Client: My target is the KEOPS complex Pcc1-like subunit: MTEIAVEYAAGNRLRSEAETARRLIDAYLGDRPDVDRVTLSPSGESVFCVSVEGDRIWCTDTREWIDSMEAVTAARRRLSELS
My starting nanobody is: QVQLQESGGGLVQAGGSLRLSCKASGISVGFSLITWYRQAPGKERELVALIKNRSYVDTVDSVKGRFTISRDNVQNTVYLEMNNLKPEDTAVYYCNALTGRDFSVYWGQGTQVTVSS

The predicted pose of the binder on its target:
């Protein structure tokens, strides 16, 4: 069972963008039998990343609009590699 | 050809209601993740609501209890029912489809919602 996490800088205004990414990843991938949970993970680092089993597999520049479909696609690709 | 066409926008007074439609052709809404986004002037496009399969629906906190997303597979249409509208709901509303088969992404052209105080 795999955990997918959206890691985001806790001191910034990125929680809304992180929740958007979490919701879309969960909606698209969360009902897969190999996915345990999709969570938010606030970080002390200045990051916005998606992690699968603790490995950051997609990170983006937070100064631009964050396209959560890129996050979904990256998470899906990593799940394909694990199975 | 895949197309998403939004309709149902317009001008409404605060406290009013609108029902937006996203009619799809070339794909099935029943096999796609359908999302409503909105973009107010000068702001980034933001998630409003999503629907995937029969029982997976979700709305963001700012519209929870006021907006409802639903699907009609016969009409191949997804609806956003918007109640108790507020001036901050003023935006262009876009529907988006992420297909389950080939992961293609499609956007509609948008429909304007304007809520006057």
């Amino acid at each position: 069972m795999t955990e997918i996490a959206v890691e985001y800088a806790a001191g910034n205004r990125l929680r809304s963008e992180a929740e958007t990414a979490r919701r879309l990843i969960d909606a698209y991938l969360g009902d897969r039998p190999d996915v345990d949970r999709v969570t938010l993970s606030p970080s002390g680092e200045s990051v916005f990343c998606v992690s699968v089993e603790g490995d950051r597999i997609w990170c983006t520049d937070t100064r631009e609009w964050i396209d959560s479909m890129e996050a979904v696609t990256a998470a899906r690709r990593r799940l394909s590699e694990l199975s | 050809q895949v197309q998403l066409q939004e309709s149902g926008g317009g001008l409404v007074q605060a406290g009013g209601s609108l029902r937006l439609s996203c009619k799809a052709s070339g794909i099935s809404v029943g096999f796609s993740l359908i999302t409503w986004y909105r973009q107010a002037p000068g702001k980034e496009r933001e998630l409003v609501a999503l629907i995937k399969n029969r029982s997976y629906v979700d709305t963001v906190d700012s519209v929870k209890g006021r907006f409802t997303i639903s699907r009609d597979n016969v009409q191949n249409t997804v609806y956003l029912e918007m109640n108790n509208l507020k001036p901050e709901d003023t935006a262009v509303y876009y529907c988006n489809a992420l297909t389950g088969r080939d992961f293609s992404v499609y956007w509609g052209q948008g429909t304007q919602v304007t809520v006057s105080s």
How does it sit?

Consultant: Every pose and binding outcome here is a prediction from modeled complexes, not a measurement. Numbering runs sequentially along each chain. The binder's CDR2 lies along the target helix bearing Arg23, Asp26 and Ala27. CDR3 meets target Tyr28 and a second helix carrying Met69, Val72 and Arg76, while framework residues touch target Thr20 and Trp65.

Client: What's the effect of Y56L/T99S on binding?

Consultant: Neutral, by prediction. In CDR2, Leu56 retains contact with target Ala27 but gives up tyrosine's hydrogen bonds to Asp26 and Ala27. In CDR3, Ser99 preserves the hydrogen bond to target Tyr28, which uses the binder's backbone. The starting design remains the current lead.

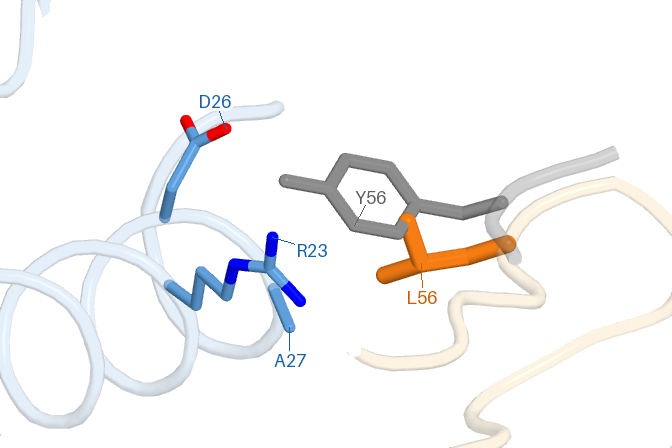
Y56L near target Arg23, Asp26 and Ala27, with the old side chain gray, the new orange and target residues blue. Throughout, dashed lines are the polar contacts of just the one model drawn; a bond that most other predictions lack is treated as absent in the text.

Client: Does L50F help or harm?

Consultant: It harms predicted binding. Leu50, in CDR2, rests against target Ala27. With phenylalanine the pose is uncertain, so the cause is unclear.

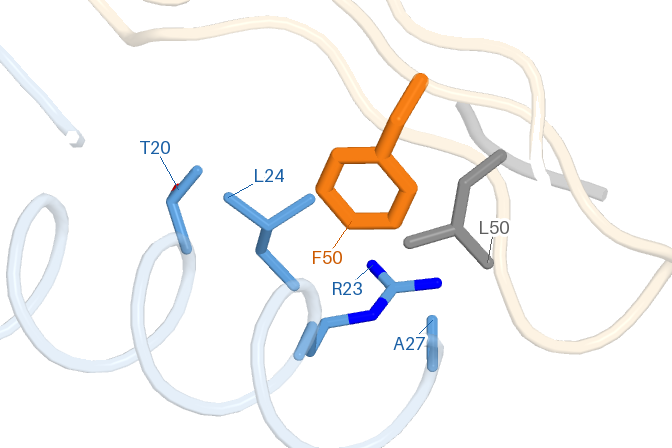
L50F near target Thr20, Arg23, Leu24 and Ala27.

Client: Does Y56L alone improve affinity?

Consultant: No, predicted affinity is steady. Leucine again touches only target Ala27, suggesting that tyrosine's hydrogen bonds add little net benefit. The mutation isn't kept.

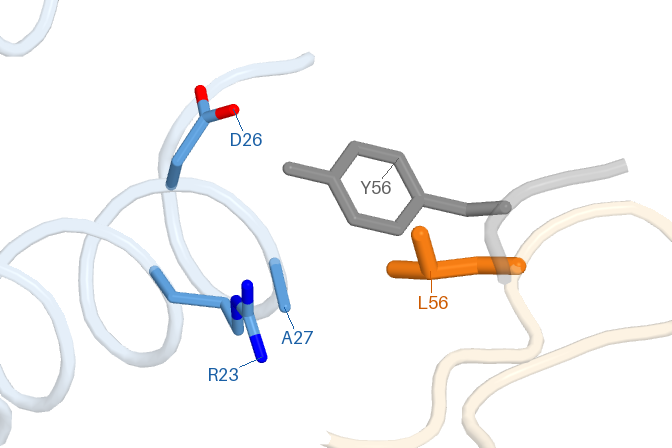
Y56L near target Arg23, Asp26 and Ala27.

Client: Suppose T35I/Y56K were introduced?

Consultant: Binding would probably weaken. Thr35, in CDR1, only grazes target Leu24 and Met69. Lysine at 56 might seem suited to the acidic target Asp26, but no reliable pose emerges, and neither mutation can be singled out.

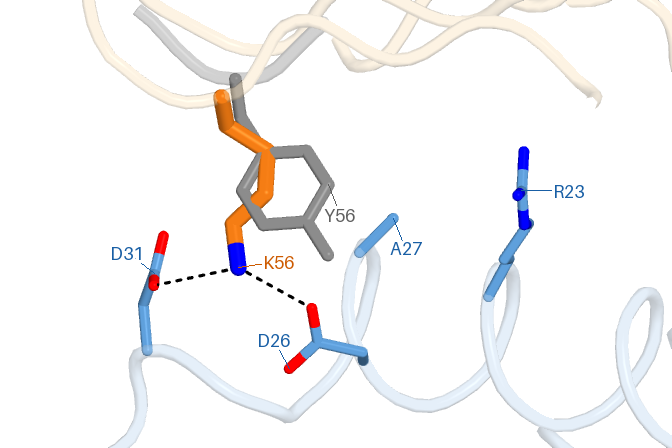
Y56K near target Arg23, Asp26, Ala27 and Asp31.

Client: What effect does L50R have?

Consultant: A strongly negative one, as predicted, with no dependable pose. Replacing leucine beside target Ala27 may force a positive charge into a largely nonpolar spot near target Arg23.

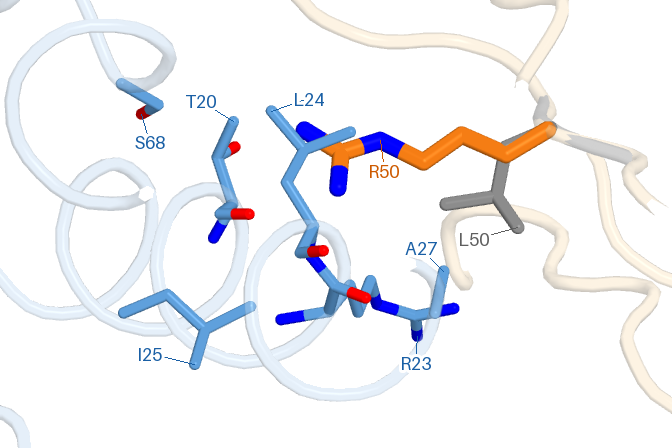
L50R laid onto the earlier design's pose, near target Thr20, Arg23, Leu24, Ile25, Ala27 and Ser68.

Client: Does L98A help or harm?

Consultant: It's predicted to harm. Leu98, in CDR3, nestles among target Tyr28, Met69 and Val72. The alanine variant's placement is uncertain, but a methyl group probably leaves that hydrophobic patch underfilled.

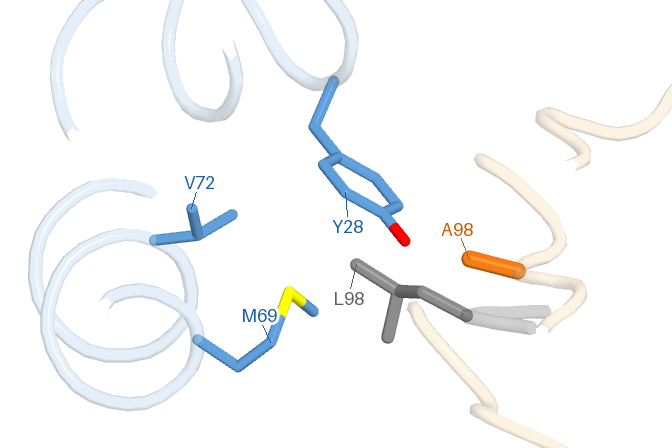
L98A near target Tyr28, Met69 and Val72.

Client: Is affinity better with Y56T/F103Y?

Consultant: No, predicted affinity drops. The pair shortens the side chain facing target Asp26 and Ala27, and adds a hydroxyl to the CDR3 ring lying against target Tyr28 and Arg76. Without a trustworthy pose, I can't apportion the loss.

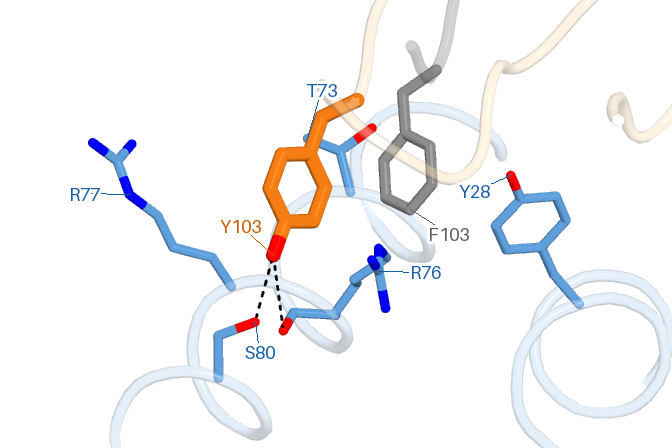
F103Y near target Tyr28, Thr73, Arg76, Arg77 and Ser80.

Client: What would happen with L50W?

Consultant: Binding would probably weaken. Tryptophan's double ring may be awkward where leucine meets target Ala27, though the pose is too uncertain to show it. The starting design still leads.

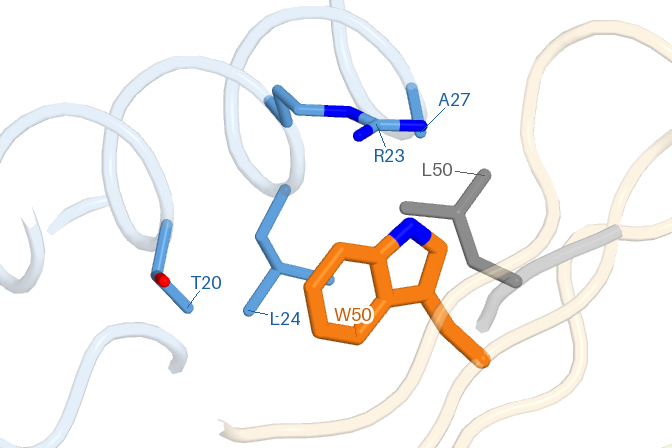
L50W near target Thr20, Arg23, Leu24 and Ala27.

Client: What's the effect of Y56R/F103L?

Consultant: Strongly positive in the prediction, making this the current lead. Arg56 trades tyrosine's hydrogen bonds for salt bridges with target Asp26 and Asp31, while still touching Ala27. Binder Asn53 gains a hydrogen bond to Asp31, and binder Lys52 loses its salt bridge there and its bond to Ala27's backbone. Leu103 retains the contacts with target Tyr28 and Arg76. Arginine's reach across both carboxylates is a plausible benefit, but this step can't divide the credit.

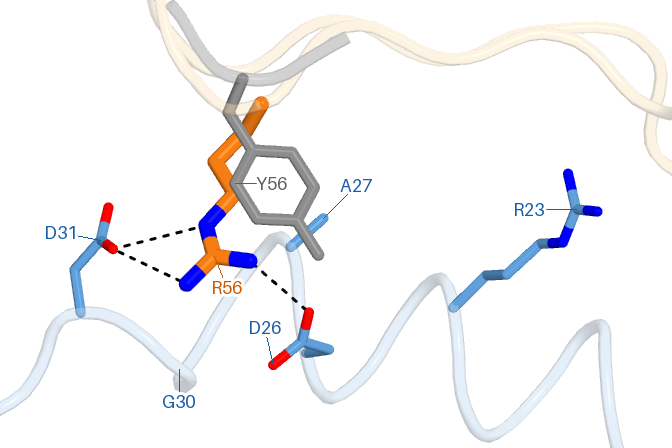
Y56R near target Arg23, Asp26, Ala27, Gly30 and Asp31.

Client: Does L98Y help or harm that lead?

Consultant: It harms predicted binding greatly. Leu98 now touches target Thr73 as well as Tyr28, Met69 and Val72. Tyrosine yields no clear pose; its rigid ring may not fit between them.

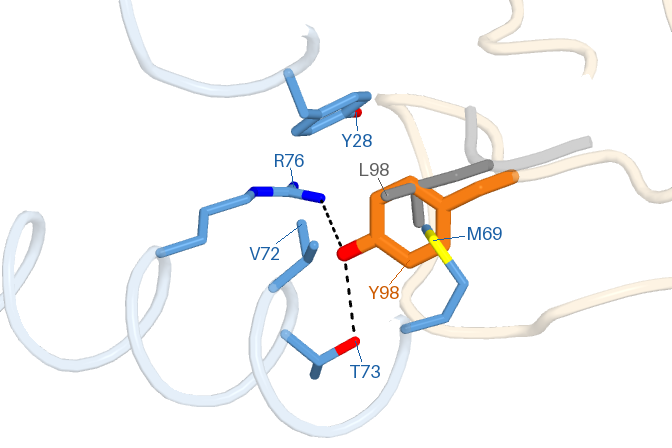
L98Y near target Tyr28, Met69, Val72, Thr73 and Arg76.

Client: Does R56N/T99F raise affinity?

Consultant: No, predicted affinity falls sharply. Asn56 touches target Ala27 and bonds to its backbone, but both salt bridges vanish, as does binder Asn53's bond to Asp31. Phe99 loses the backbone bond to target Tyr28 and finds no lasting contact. Either mutation could be responsible.

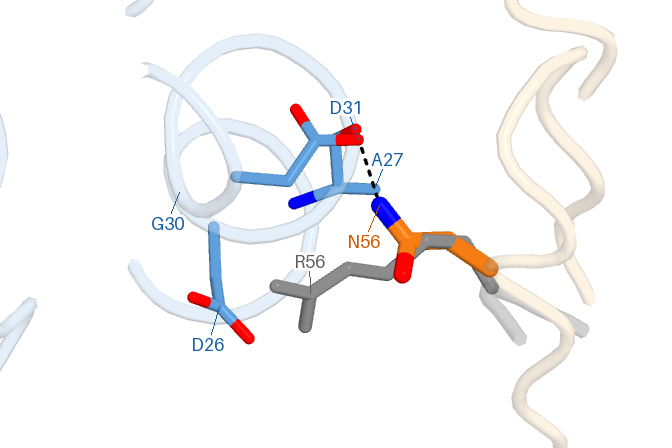
R56N near target Asp26, Ala27, Gly30 and Asp31.

Client: Suppose L103F restored the original residue?

Consultant: Binding would probably weaken. Phenylalanine here touches target Arg76 but misses Tyr28, whereas leucine reaches both. This isolates position 103: alongside Arg56, leucine is the better choice, perhaps because it fits more easily between those side chains.

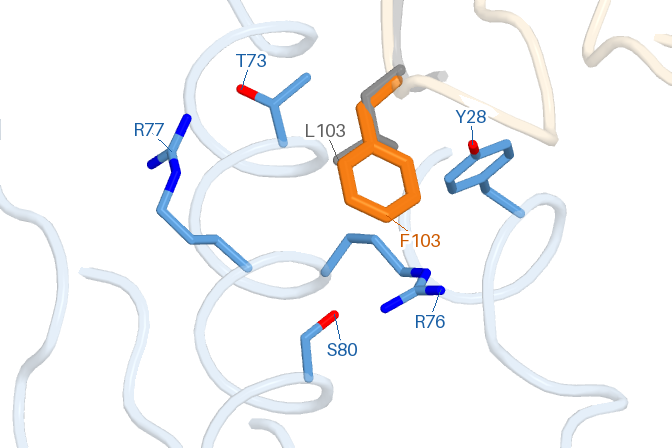
L103F near target Tyr28, Thr73, Arg76, Arg77 and Ser80.

Client: What effect does L50Y have?

Consultant: A positive one, by prediction, and it joins the current lead. Tyr50 covers target Arg23, Leu24 and Ala27, just as leucine does in the preceding lead. Elsewhere, binder Leu33 and Leu47 gain contact with Leu24, and Arg56 bonds to Asp26's backbone, although binder Asp61 loses its salt bridge to Arg23. The interface may settle more snugly. The contacts don't explain why tyrosine differs from phenylalanine and tryptophan, but those mutations were made in the starting design, so context may matter.

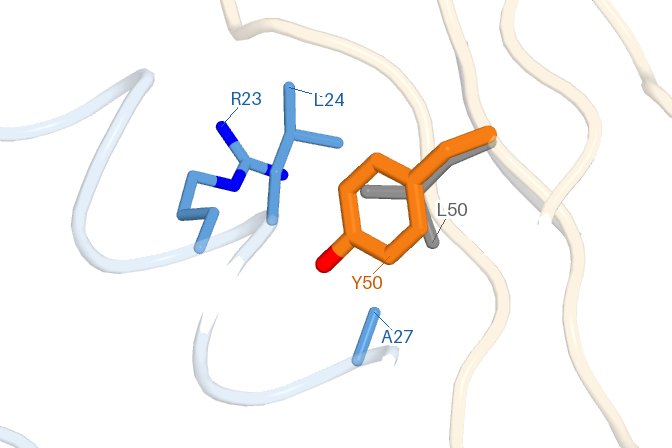
L50Y near target Arg23, Leu24 and Ala27.

Client: Does Y50L/R56T help or harm?

Consultant: It harms predicted binding badly. Both positions retreat to touching only target Ala27. Arg56's salt bridges and its bonds to the target backbone at Asp26 and Gly30 disappear, along with the binder's added Leu24 contacts. Restored salt bridges from binder Lys52 and Asp61 apparently don't compensate.

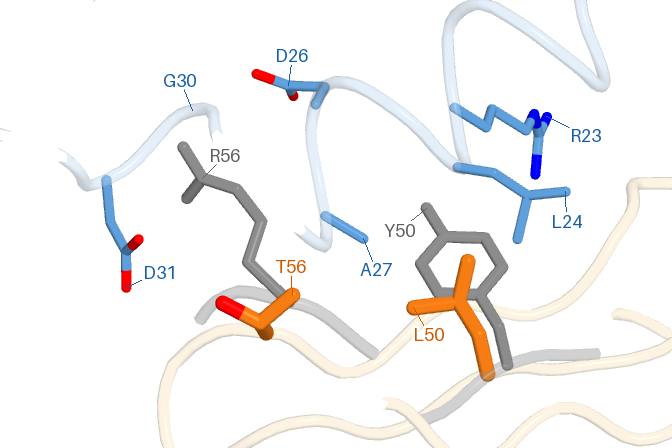
Y50L/R56T near target Arg23, Leu24, Asp26, Ala27, Gly30 and Asp31.

Client: Does affinity improve with N53Y/L98D?

Consultant: No, predicted affinity drops steeply, and the pose is unresolved. The pair replaces the CDR2 asparagine that bonds to target Asp31 and puts a carboxylate at Leu98's hydrophobic site. Burying that charge is probably costly, though its share isn't isolated.

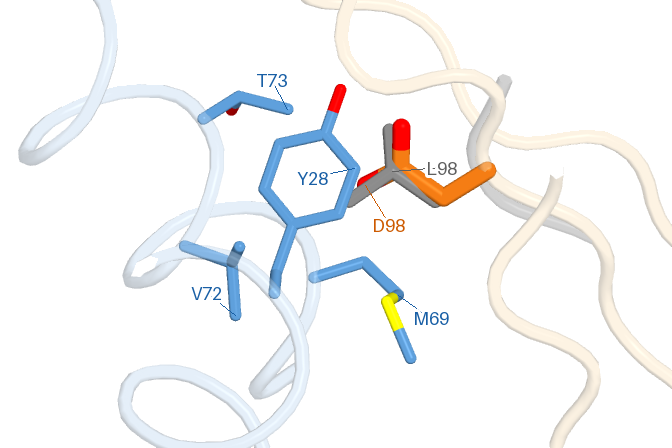
L98D laid onto the earlier design's pose, near target Tyr28, Met69, Val72 and Thr73.

Client: What would L98I do?

Consultant: Binding would probably weaken a great deal, with no convincing pose. Isoleucine matches leucine's size and greasiness but branches nearer the backbone. That suggests the site between target Tyr28, Met69, Val72 and Thr73 selects for shape.

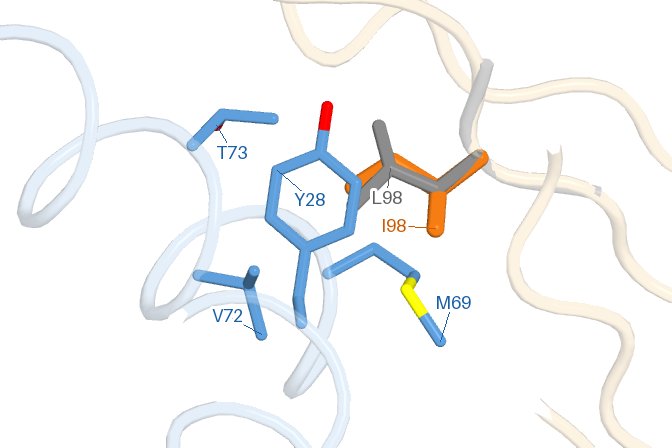
L98I laid onto the earlier design's pose, near target Tyr28, Met69, Val72 and Thr73.

Client: What's the effect of L98M/G100M?

Consultant: Strongly negative, as modeled. Met98 holds target Tyr28, Met69 and Val72 but loses Thr73. Met100 leans on Tyr28, which glycine only brushes, while binder Leu33 leaves target Leu24. Poorer fit at 98 or lost glycine flexibility in CDR3 could contribute; the contacts alone don't explain so large a drop.

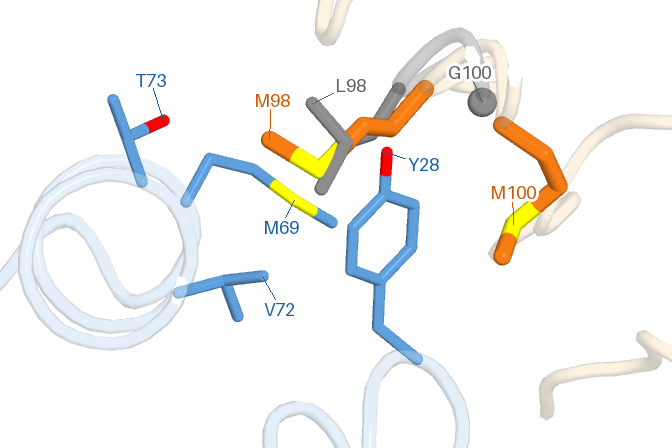
L98M/G100M near target Tyr28, Met69, Val72 and Thr73.

Client: Does N53F/L98G help or harm?

Consultant: It's predicted to harm severely. Phenylalanine cannot supply Asn53's side-chain hydrogen bond to target Asp31, and glycine strips away the side chain filling the patch by target Val72. No settled pose emerges, and the two effects can't be separated.

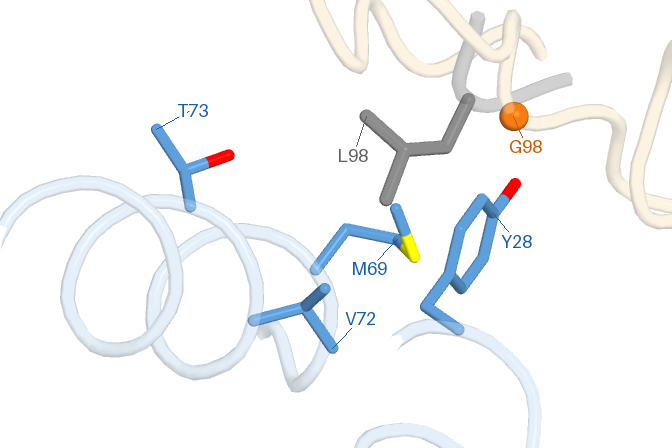
L98G near target Tyr28, Met69, Val72 and Thr73.

Client: Does T59V/L103I improve affinity?

Consultant: No, predicted affinity is steady. Val59, in CDR2, keeps its backbone hydrogen bond to target Arg23, which needs no threonine hydroxyl. Ile103 retains target Arg76 and exchanges Tyr28 for Thr73 and Arg77, seemingly an even trade. The current lead stands.

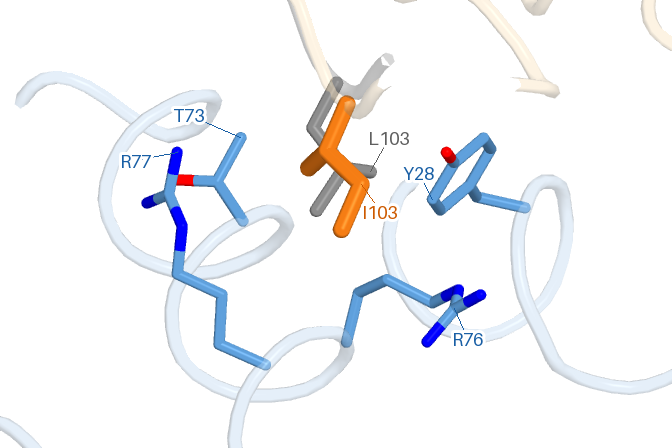
L103I near target Tyr28, Thr73, Arg76 and Arg77.

Client: Which design is best overall?

Consultant: The one carrying L50Y/Y56R/F103L, with a confidently modeled interface and far better predicted binding than the start: QVQLQESGGGLVQAGGSLRLSCKASGISVGFSLITWYRQAPGKERELVAYIKNRSRVDTVDSVKGRFTISRDNVQNTVYLEMNNLKPEDTAVYYCNALTGRDLSVYWGQGTQVTVSS

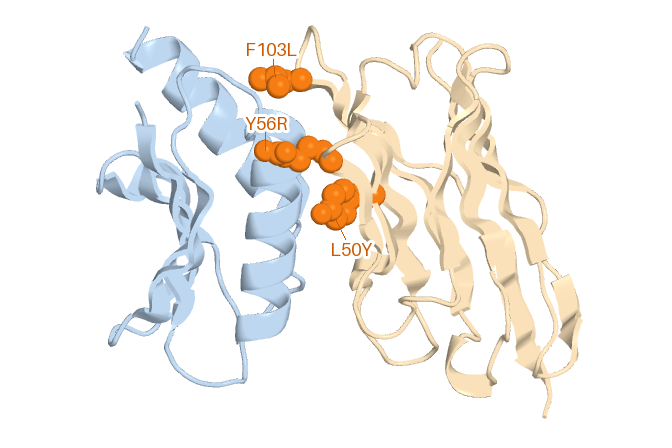
The whole final complex, target pale blue and binder pale orange, with side chains that differ from the start as orange spheres.

Client: What does this target want from a binder?

Consultant: The predictions favor leucine at binder position 98, filling the patch formed by target Tyr28, Met69, Val72 and Thr73. Every design replacing it fares worse, even with isoleucine. They favor arginine at 56, spanning target Asp26 and Asp31, although it is never introduced alone. With it, they prefer tyrosine at 50, over target Arg23, Leu24 and Ala27, and a branched aliphatic residue at 103 beside target Arg76: leucine, or possibly isoleucine.

Around those positions, the favored design retains Asn53's bond to target Asp31, Asp58's salt bridge to Arg23, backbone bonds from 59 and 99, and framework contacts with target Trp65. The predictions argue against changing Leu98, against arginine, phenylalanine or tryptophan at 50, at least in the starting design, and against returning phenylalanine to 103. Short polar residues at 56 also look unfavorable, though that evidence comes only from paired mutations.